# Tuning a minibinder against a Roadblock/LC7 protein

The surface covered on this target, a Roadblock/LC7 family protein from Halobacteria, consists of exposed β-strands and the helices and loops beside them. It mixes aromatic and aliphatic side chains with acidic and basic ones.

Target sequence: MSGKLYRTDLDDELATGIVSAARTSLGDTLRSVLYFTPSAFDILYLRQDLYGSTADARDAKAQLVEFEQAGFSEVPVRTAVARRERNSDIGDYEFTVRFHENGFVVRVLQRDIGVLLTIGSMDVNAFEDAAIAIQRLLRGE

Starting minibinder, 65 residues: MKISKKIQISILEFNLQFMKRRGITDKYRMSVEVIVKEGDKEQVIELEIKMTPDEIEKKLKELKK

The two are predicted to dock like this:
Amino acid sequence: MSGKLYRTDLDDELATGIVSAARTSLGDTLRSVLYFTPSAFDILYLRQDLYGSTADARDAKAQLVEFEQAGFSEVPVRTAVARRERNSDIGDYEFTVRFHENGFVVRVLQRDIGVLLTIGSMDVNAFEDAAIAIQRLLRGE
Amino acid sequence: MKISKKIQISILEFNLQFMKRRGITDKYRMSVEVIVKEGDKEQVIELEIKMTPDEIEKKLKELKK
């Protein structure tokens, strides 16, 4: 894990916990872990064989994060609309999975905090274990 | 815009495994976003899937034919 100086208000204990939860559950399928807020992000984990340096990865990840930061405003609106509809059964927000040809991007949001996981192959048991553990960490549990 | 068979299978396998893990046997609504590369551009396609496990298994059999 690189970087003890975070651009978010993340502390080392939370950062270590998030990476440990993700790596324990996902193993070698895990490609990266990002932590972000509406205004900033930090790279918590990069699989070394995929990236040259943290600085280069940061530039590439900035566009992804900007796209995902929209979730902070979109998810509460979607939840509010669903709860007002009489025939809606969608439930509360849990996480977002985006499907790519050769990989997956998972977004977990809690208030003004988000975590992005990039994963090479999907094992749903491993994925959900990681997502639940991260959700608990973000809630302070 | 066409979603490849590979991605369709991936979505349905995820949905089925997720439902089985949670014991969901009725229709379950999943909103899905697919990233499709068209040349040098990436596009986002949003889909809504509401299927039972049995319906998913039938569709998977058809796609893997």

The structures and binding effects described here may be plausible, but all are predictions, not measurements.

The binder meets this surface mainly through its first helix and first strand. Each variant is made from the best design so far, the incumbent, and compared with it. Residues belong to the binder unless marked as the target's.

## 1. What does S4L/E33R do?

S4, in a loop, hydrogen-bonds to target E101. E33, on the first strand, makes a salt bridge with target R98 and a backbone hydrogen bond with target F99. The variant is a poorer predicted binder, and no reliable bound arrangement emerges. Placing arginine beside arginine may cause repulsion, while leucine cannot replace serine's hydrogen bond.

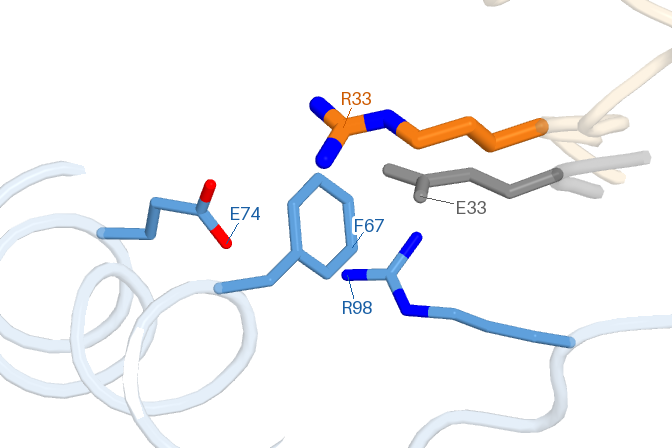
E33R is shown with the old side chain in gray, the new one in orange and target F67, E74 and R98 in blue. In every panel, a dashed line is a polar contact in that particular model; the text counts only contacts that most of the models share.

## 2. How does F14Y/F18M fare?

Both residues sit on the first helix. F14 nestles among target V97, F99, M122, V124 and F127, and F18 rests against target F95 and V124. Predicted binding is reduced, and the binder's placement becomes uncertain. This greasy patch may offer no partner for a tyrosine hydroxyl, and flexible methionine may cover it less well than a ring.

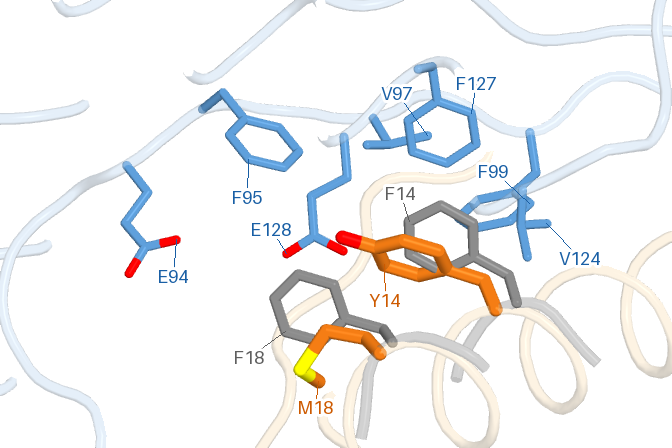
F14Y/F18M is shown with target F95, V97, F99, V124 and F127.

## 3. What follows from F18R/V34D?

F18 contacts target F95 and V124, while V34 on the first strand only grazes target F99. The pair is expected to reduce affinity. With no dependable model of the complex, the cause is a guess: both mutations put charge near nonpolar surface, and aspartate is also a poor strand former.

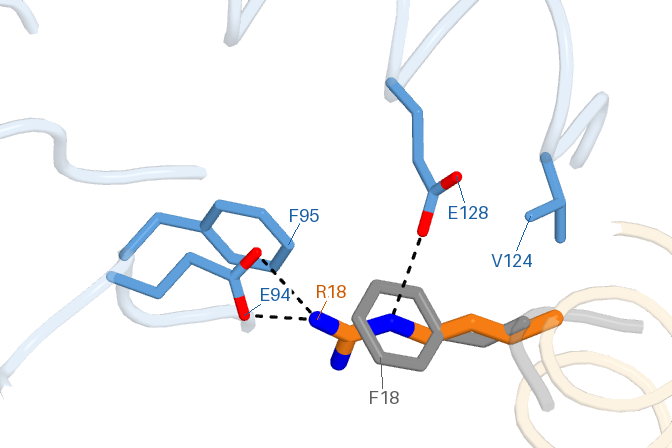
F18R appears with target E94, F95, V124 and E128.

## 4. What is the effect of S10D/I35Y?

S10, on the first helix, scarcely reaches target F99 and F104. I35, on the first strand, pairs its backbone with target F99 and leans on target H100. This variant is a far better predicted binder and becomes the incumbent, so both mutations carry forward.

D10 now lies against target F99 and F104. Y35 keeps the old contacts and adds target R98. Nearby, E33 gains packing with target T96, a backbone bond with target V97 and a salt bridge with target R107, though K6 loses its hydrogen bond to target N102. The broad tyrosine ring may help seat the strand, but the credit cannot be divided between the mutations.

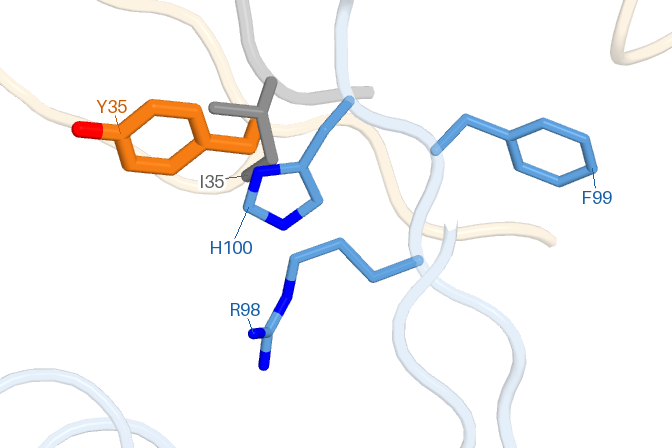
I35Y is shown with target R98, F99 and H100.

## 5. How does E33W/E46R compare?

E33 now pairs its backbone with target V97 and F99 and forms salt bridges with target R98 and R107. E46, on the second strand, has no consistent contact. Predicted binding is greatly reduced. W33 retains only packing against target R98, and R46 finds no steady partner. Losing the salt bridges and backbone bonds at position 33 is the likeliest cause.

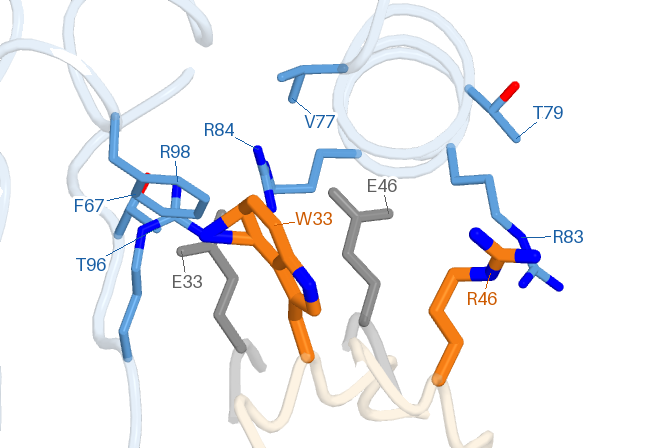
E33W/E46R appears with target V77, T79, R83, T96 and R98.

## 6. What happens with I7N/V32W?

I7, on the first helix, touches target H100 and E101, and V32, on the first strand, touches target F99. The variant is a much poorer predicted binder and cannot be placed on the target with confidence. Tryptophan may be too bulky beside the paired strands, while asparagine offers less nonpolar surface and suits a helix less well.

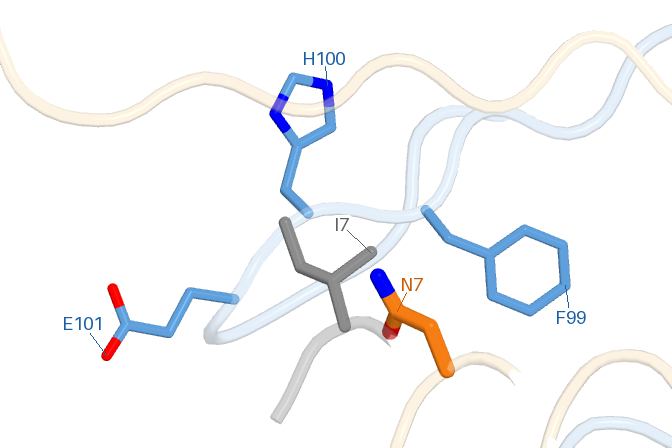
I7N is shown with target F99, H100 and E101.

## 7. What does I7V/R22H change?

I7 lies against target H100 and E101, while R22, farther along the helix, forms salt bridges with target E94 and E128. The mutations are expected to enhance affinity, and both join S10D/I35Y in the new incumbent.

V7 keeps the contact with target E101, and H22 hydrogen-bonds to target E128. The binder shifts, bringing F14 and M30 against target V81 and F18 against target A82. The shorter side chains may allow a seating whose extra nonpolar contact outweighs the lost salt bridges, though either mutation could be responsible.

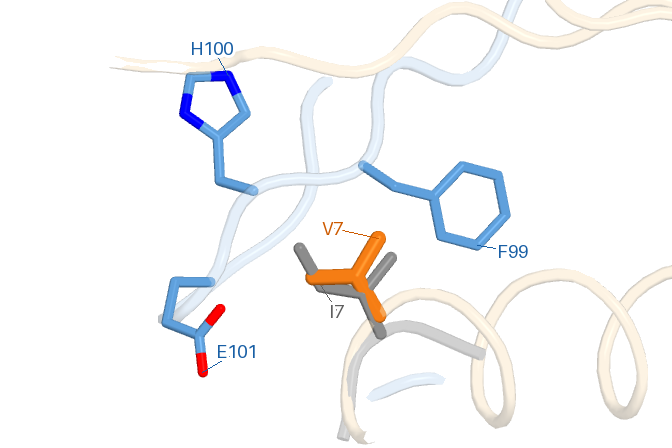
I7V is shown with target F99, H100 and E101.

## 8. Where does I11V/V44I lead?

I11, on the first helix, meets target F99, and V44, on the second strand, meets target F67 and R98. Predicted binding is reduced. V11 still reaches target F99, but I44 keeps only target R98, and F18 leaves target A82. Even one carbon more or less may disturb the fit here.

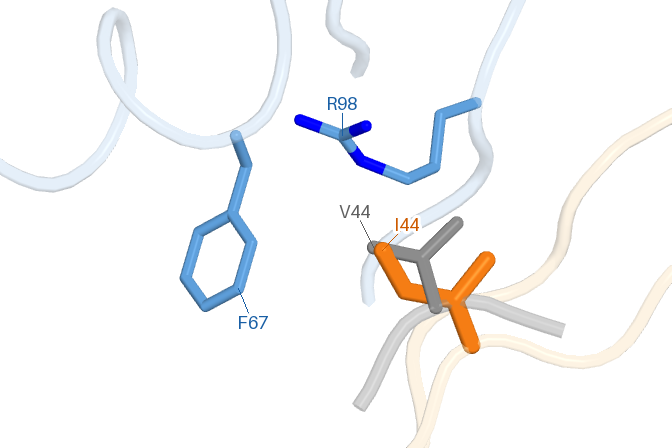
V44I appears with target F67 and R98.

## 9. How does D10K/E46Y fare?

D10 rests against target F99 and F104, whereas E46 only brushes target V77 and T79. The result is a far poorer predicted binder.

K10 keeps the packing and adds hydrogen bonds to the backbone of target H100 and E101, while Y46 hardly reaches target R78. The binder shifts and gains other hydrogen bonds, but F14 and F18 lose target V81 and A82, and K6 loses its bond to target E101. The new polar contacts apparently fail to make up for the altered seating.

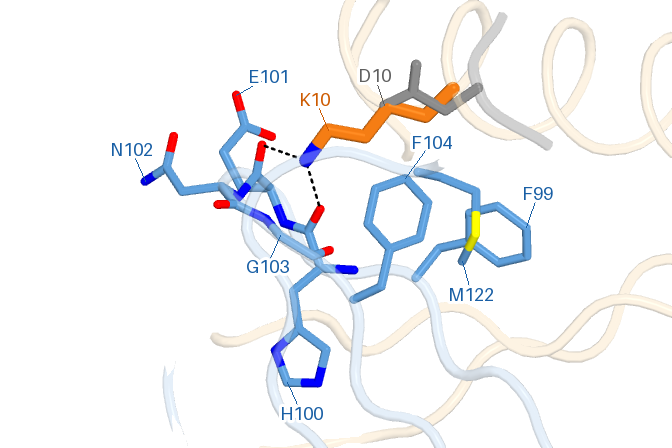
D10K is shown with target F99, H100, E101 and F104.

## 10. What comes of D10E/F18Q?

D10 contacts target F99 and F104, and F18 covers target A82 and V124. The pair is expected to reduce affinity sharply, and no convincing complex is found. Polar glutamine probably suits those nonpolar neighbors poorly, although the longer acid at position 10 may also contribute.

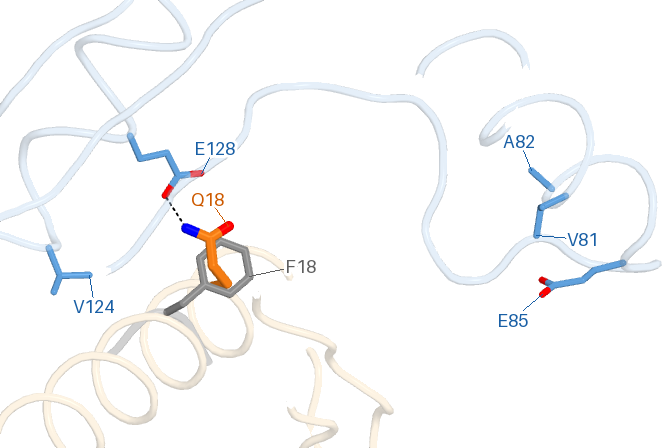
F18Q appears with target V81, A82, V124 and E128.

## 11. What does I11V/Y35F do?

I11 touches target F99. Y35 lies against target R98 and H100 and shares a backbone bond with target F99. Predicted binding is greatly reduced.

Both new residues keep these contacts, and F35 adds target F67. Along the helix, however, D10, F14 and F18 lose target F99, V81 and A82, respectively. The drop exceeds that for I11V/V44I, hinting that the tyrosine hydroxyl matters, but no specific contact explains why.

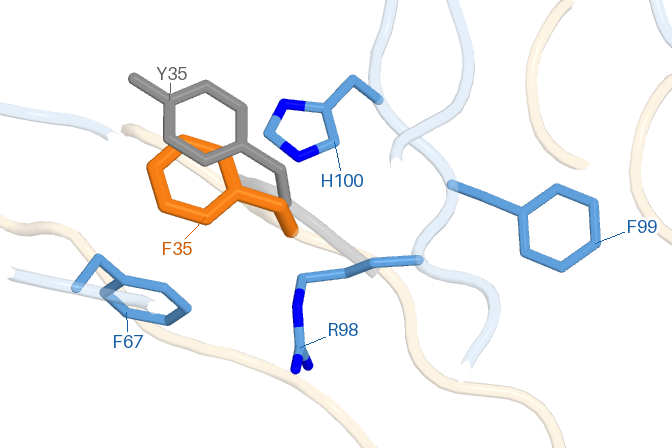
Y35F is shown with target F67, R98, F99 and H100.

## 12. How does I11L/R21T compare?

I11 sits against target F99. R21, on the same helix, hydrogen-bonds to the side chain and backbone of target N125 and forms salt bridges with target E128 and D129. This is a much poorer predicted binder.

L11 still meets target F99, but T21 only skims target N125 and E128, and F18 and M30 lose target A82 and V81. Threonine seems unable to replace arginine's reach and charge, though leucine's different shape may add to the loss.

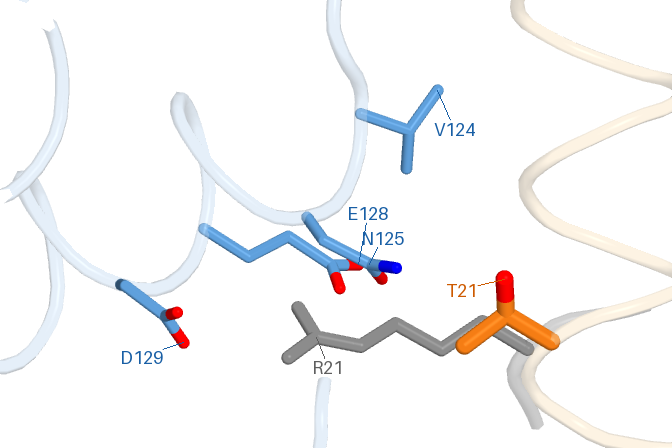
R21T appears with target V124, N125, E128 and D129.

## 13. What follows from H22Y/E33P?

H22 hydrogen-bonds to target E128. E33, although near the like-charged target E68, forms salt bridges with target R78, R98 and R107 and backbone bonds with target V97 and F99. Predicted binding is sharply reduced, leaving no trustworthy docked structure. Proline has neither a charge nor a backbone NH, so it probably disrupts both kinds of interaction. The part played by Y22 is unknown.

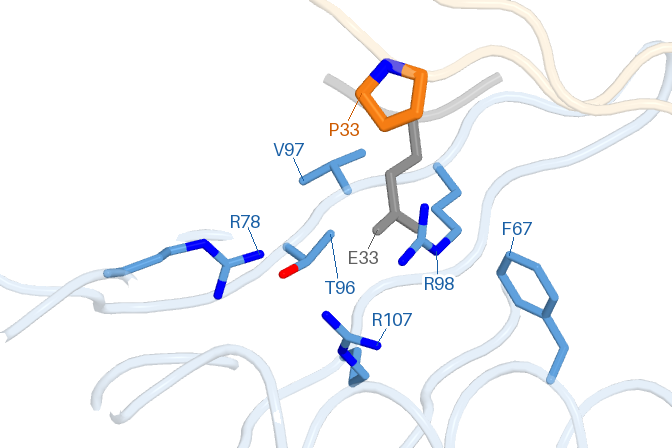
E33P is shown with target R78, T96, V97, R98 and R107.

## 14. What is the effect of V32I/E46R?

V32 contacts target F99, and E46 lies just within reach of target V77 and T79. Predicted binding is essentially unchanged, so the incumbent stays.

I32 still meets target F99, R46 has no lasting contact, and F14 and M30 lose target V81. That packing therefore seems dispensable here. The apparent tolerance of E46R also points to E33W as the main problem in variant 5.

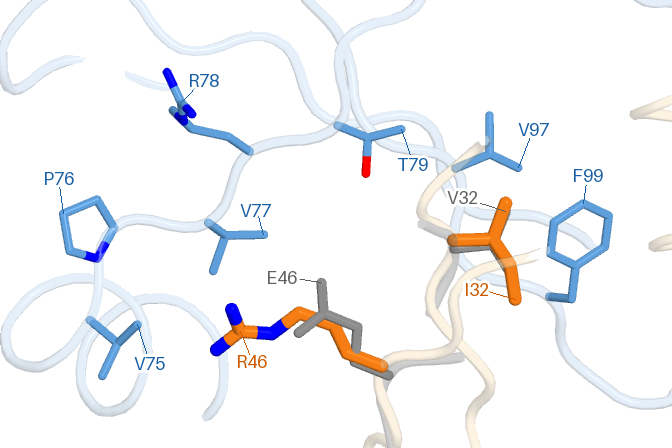
V32I/E46R appears with target V77, R78, T79, V97 and F99.

## 15. What happens with I11V/E46Y?

I11 leans on target F99, while E46 makes only glancing contact with target V77 and T79. The mutations are expected to reduce affinity greatly.

V11 keeps its contact, and Y46 both touches and hydrogen-bonds to target R78. The binder shifts, taking F14 and M30 off target V81 and F18 off target A82. Tyrosine may favor a less suitable seating, but its effect cannot be separated from that of I11V.

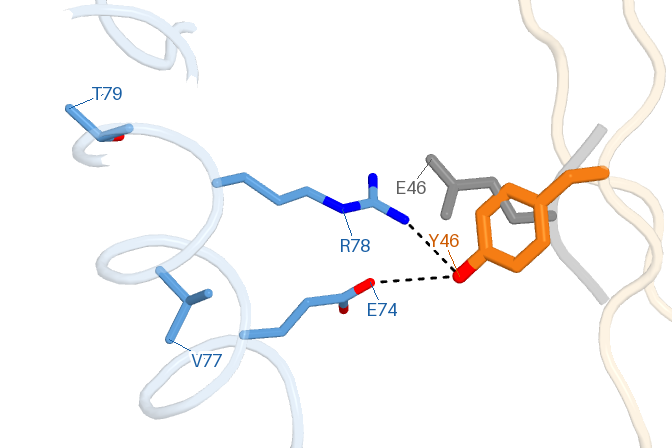
E46Y is shown with target E74, V77, R78 and T79.

## 16. How does Q17F/V34L fare?

Q17, on the first helix, rests against target V124, and V34 only grazes target R98 and F99. The variant is a far poorer predicted binder, with no well-defined position on the target. The larger side chains might crowd the interface or the binder's own core, but there are no contacts to confirm this.

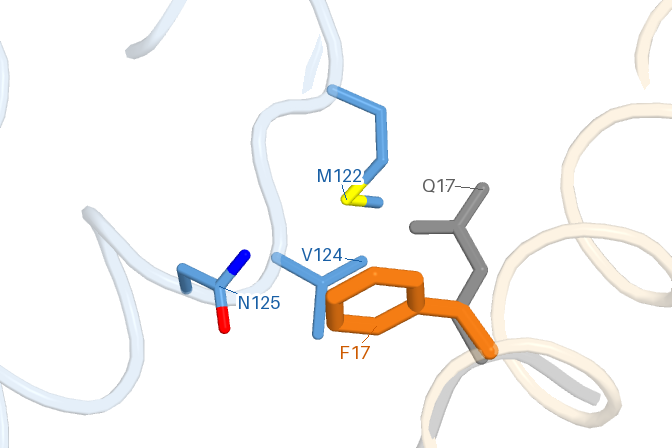
Q17F appears with target M122, V124 and N125.

## The resulting design

The best design is variant 7, which carries I7V/S10D/R22H/I35Y. It is a far better predicted binder than the start, and its interface is modelled with confidence.

Final sequence: MKISKKVQIDILEFNLQFMKRHGITDKYRMSVEVYVKEGDKEQVIELEIKMTPDEIEKKLKELKK

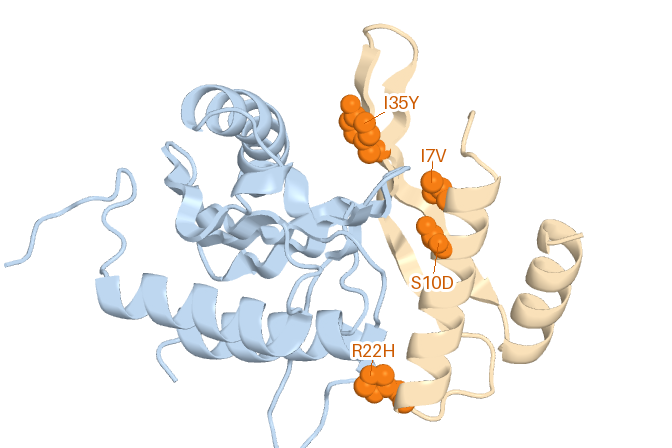
The final complex shows the target in pale blue and the binder in pale orange, with side chains that differ from the start as orange spheres.

## What this target wants from a binder

Mutations always came in pairs, so preferences at single positions are inferences. The predictions favor a binder strand whose backbone pairs with target V97 and F99. It carries glutamate at position 33, facing target R78, R98 and R107, and tyrosine at 35, lying against target R98 and H100. Valine or isoleucine suits position 32, and valine remains the choice at 34 and at 44 on the next strand.

On the helix, the predictions favor I11, F14 and F18 over the nonpolar patch around target F99 and V124, with the long, positive R21 reaching target N125, E128 and D129. D10 is favored together with Y35, and V7 together with H22.

They disfavor variants that remove the acid at 33, replace either phenylalanine, reshape I11, shorten R21, lengthen D10, or put an aromatic ring at 17, 32 or 46. An added hydrogen bond is no guarantee of better predicted binding, so each new contact should be weighed against what the rest of the interface loses.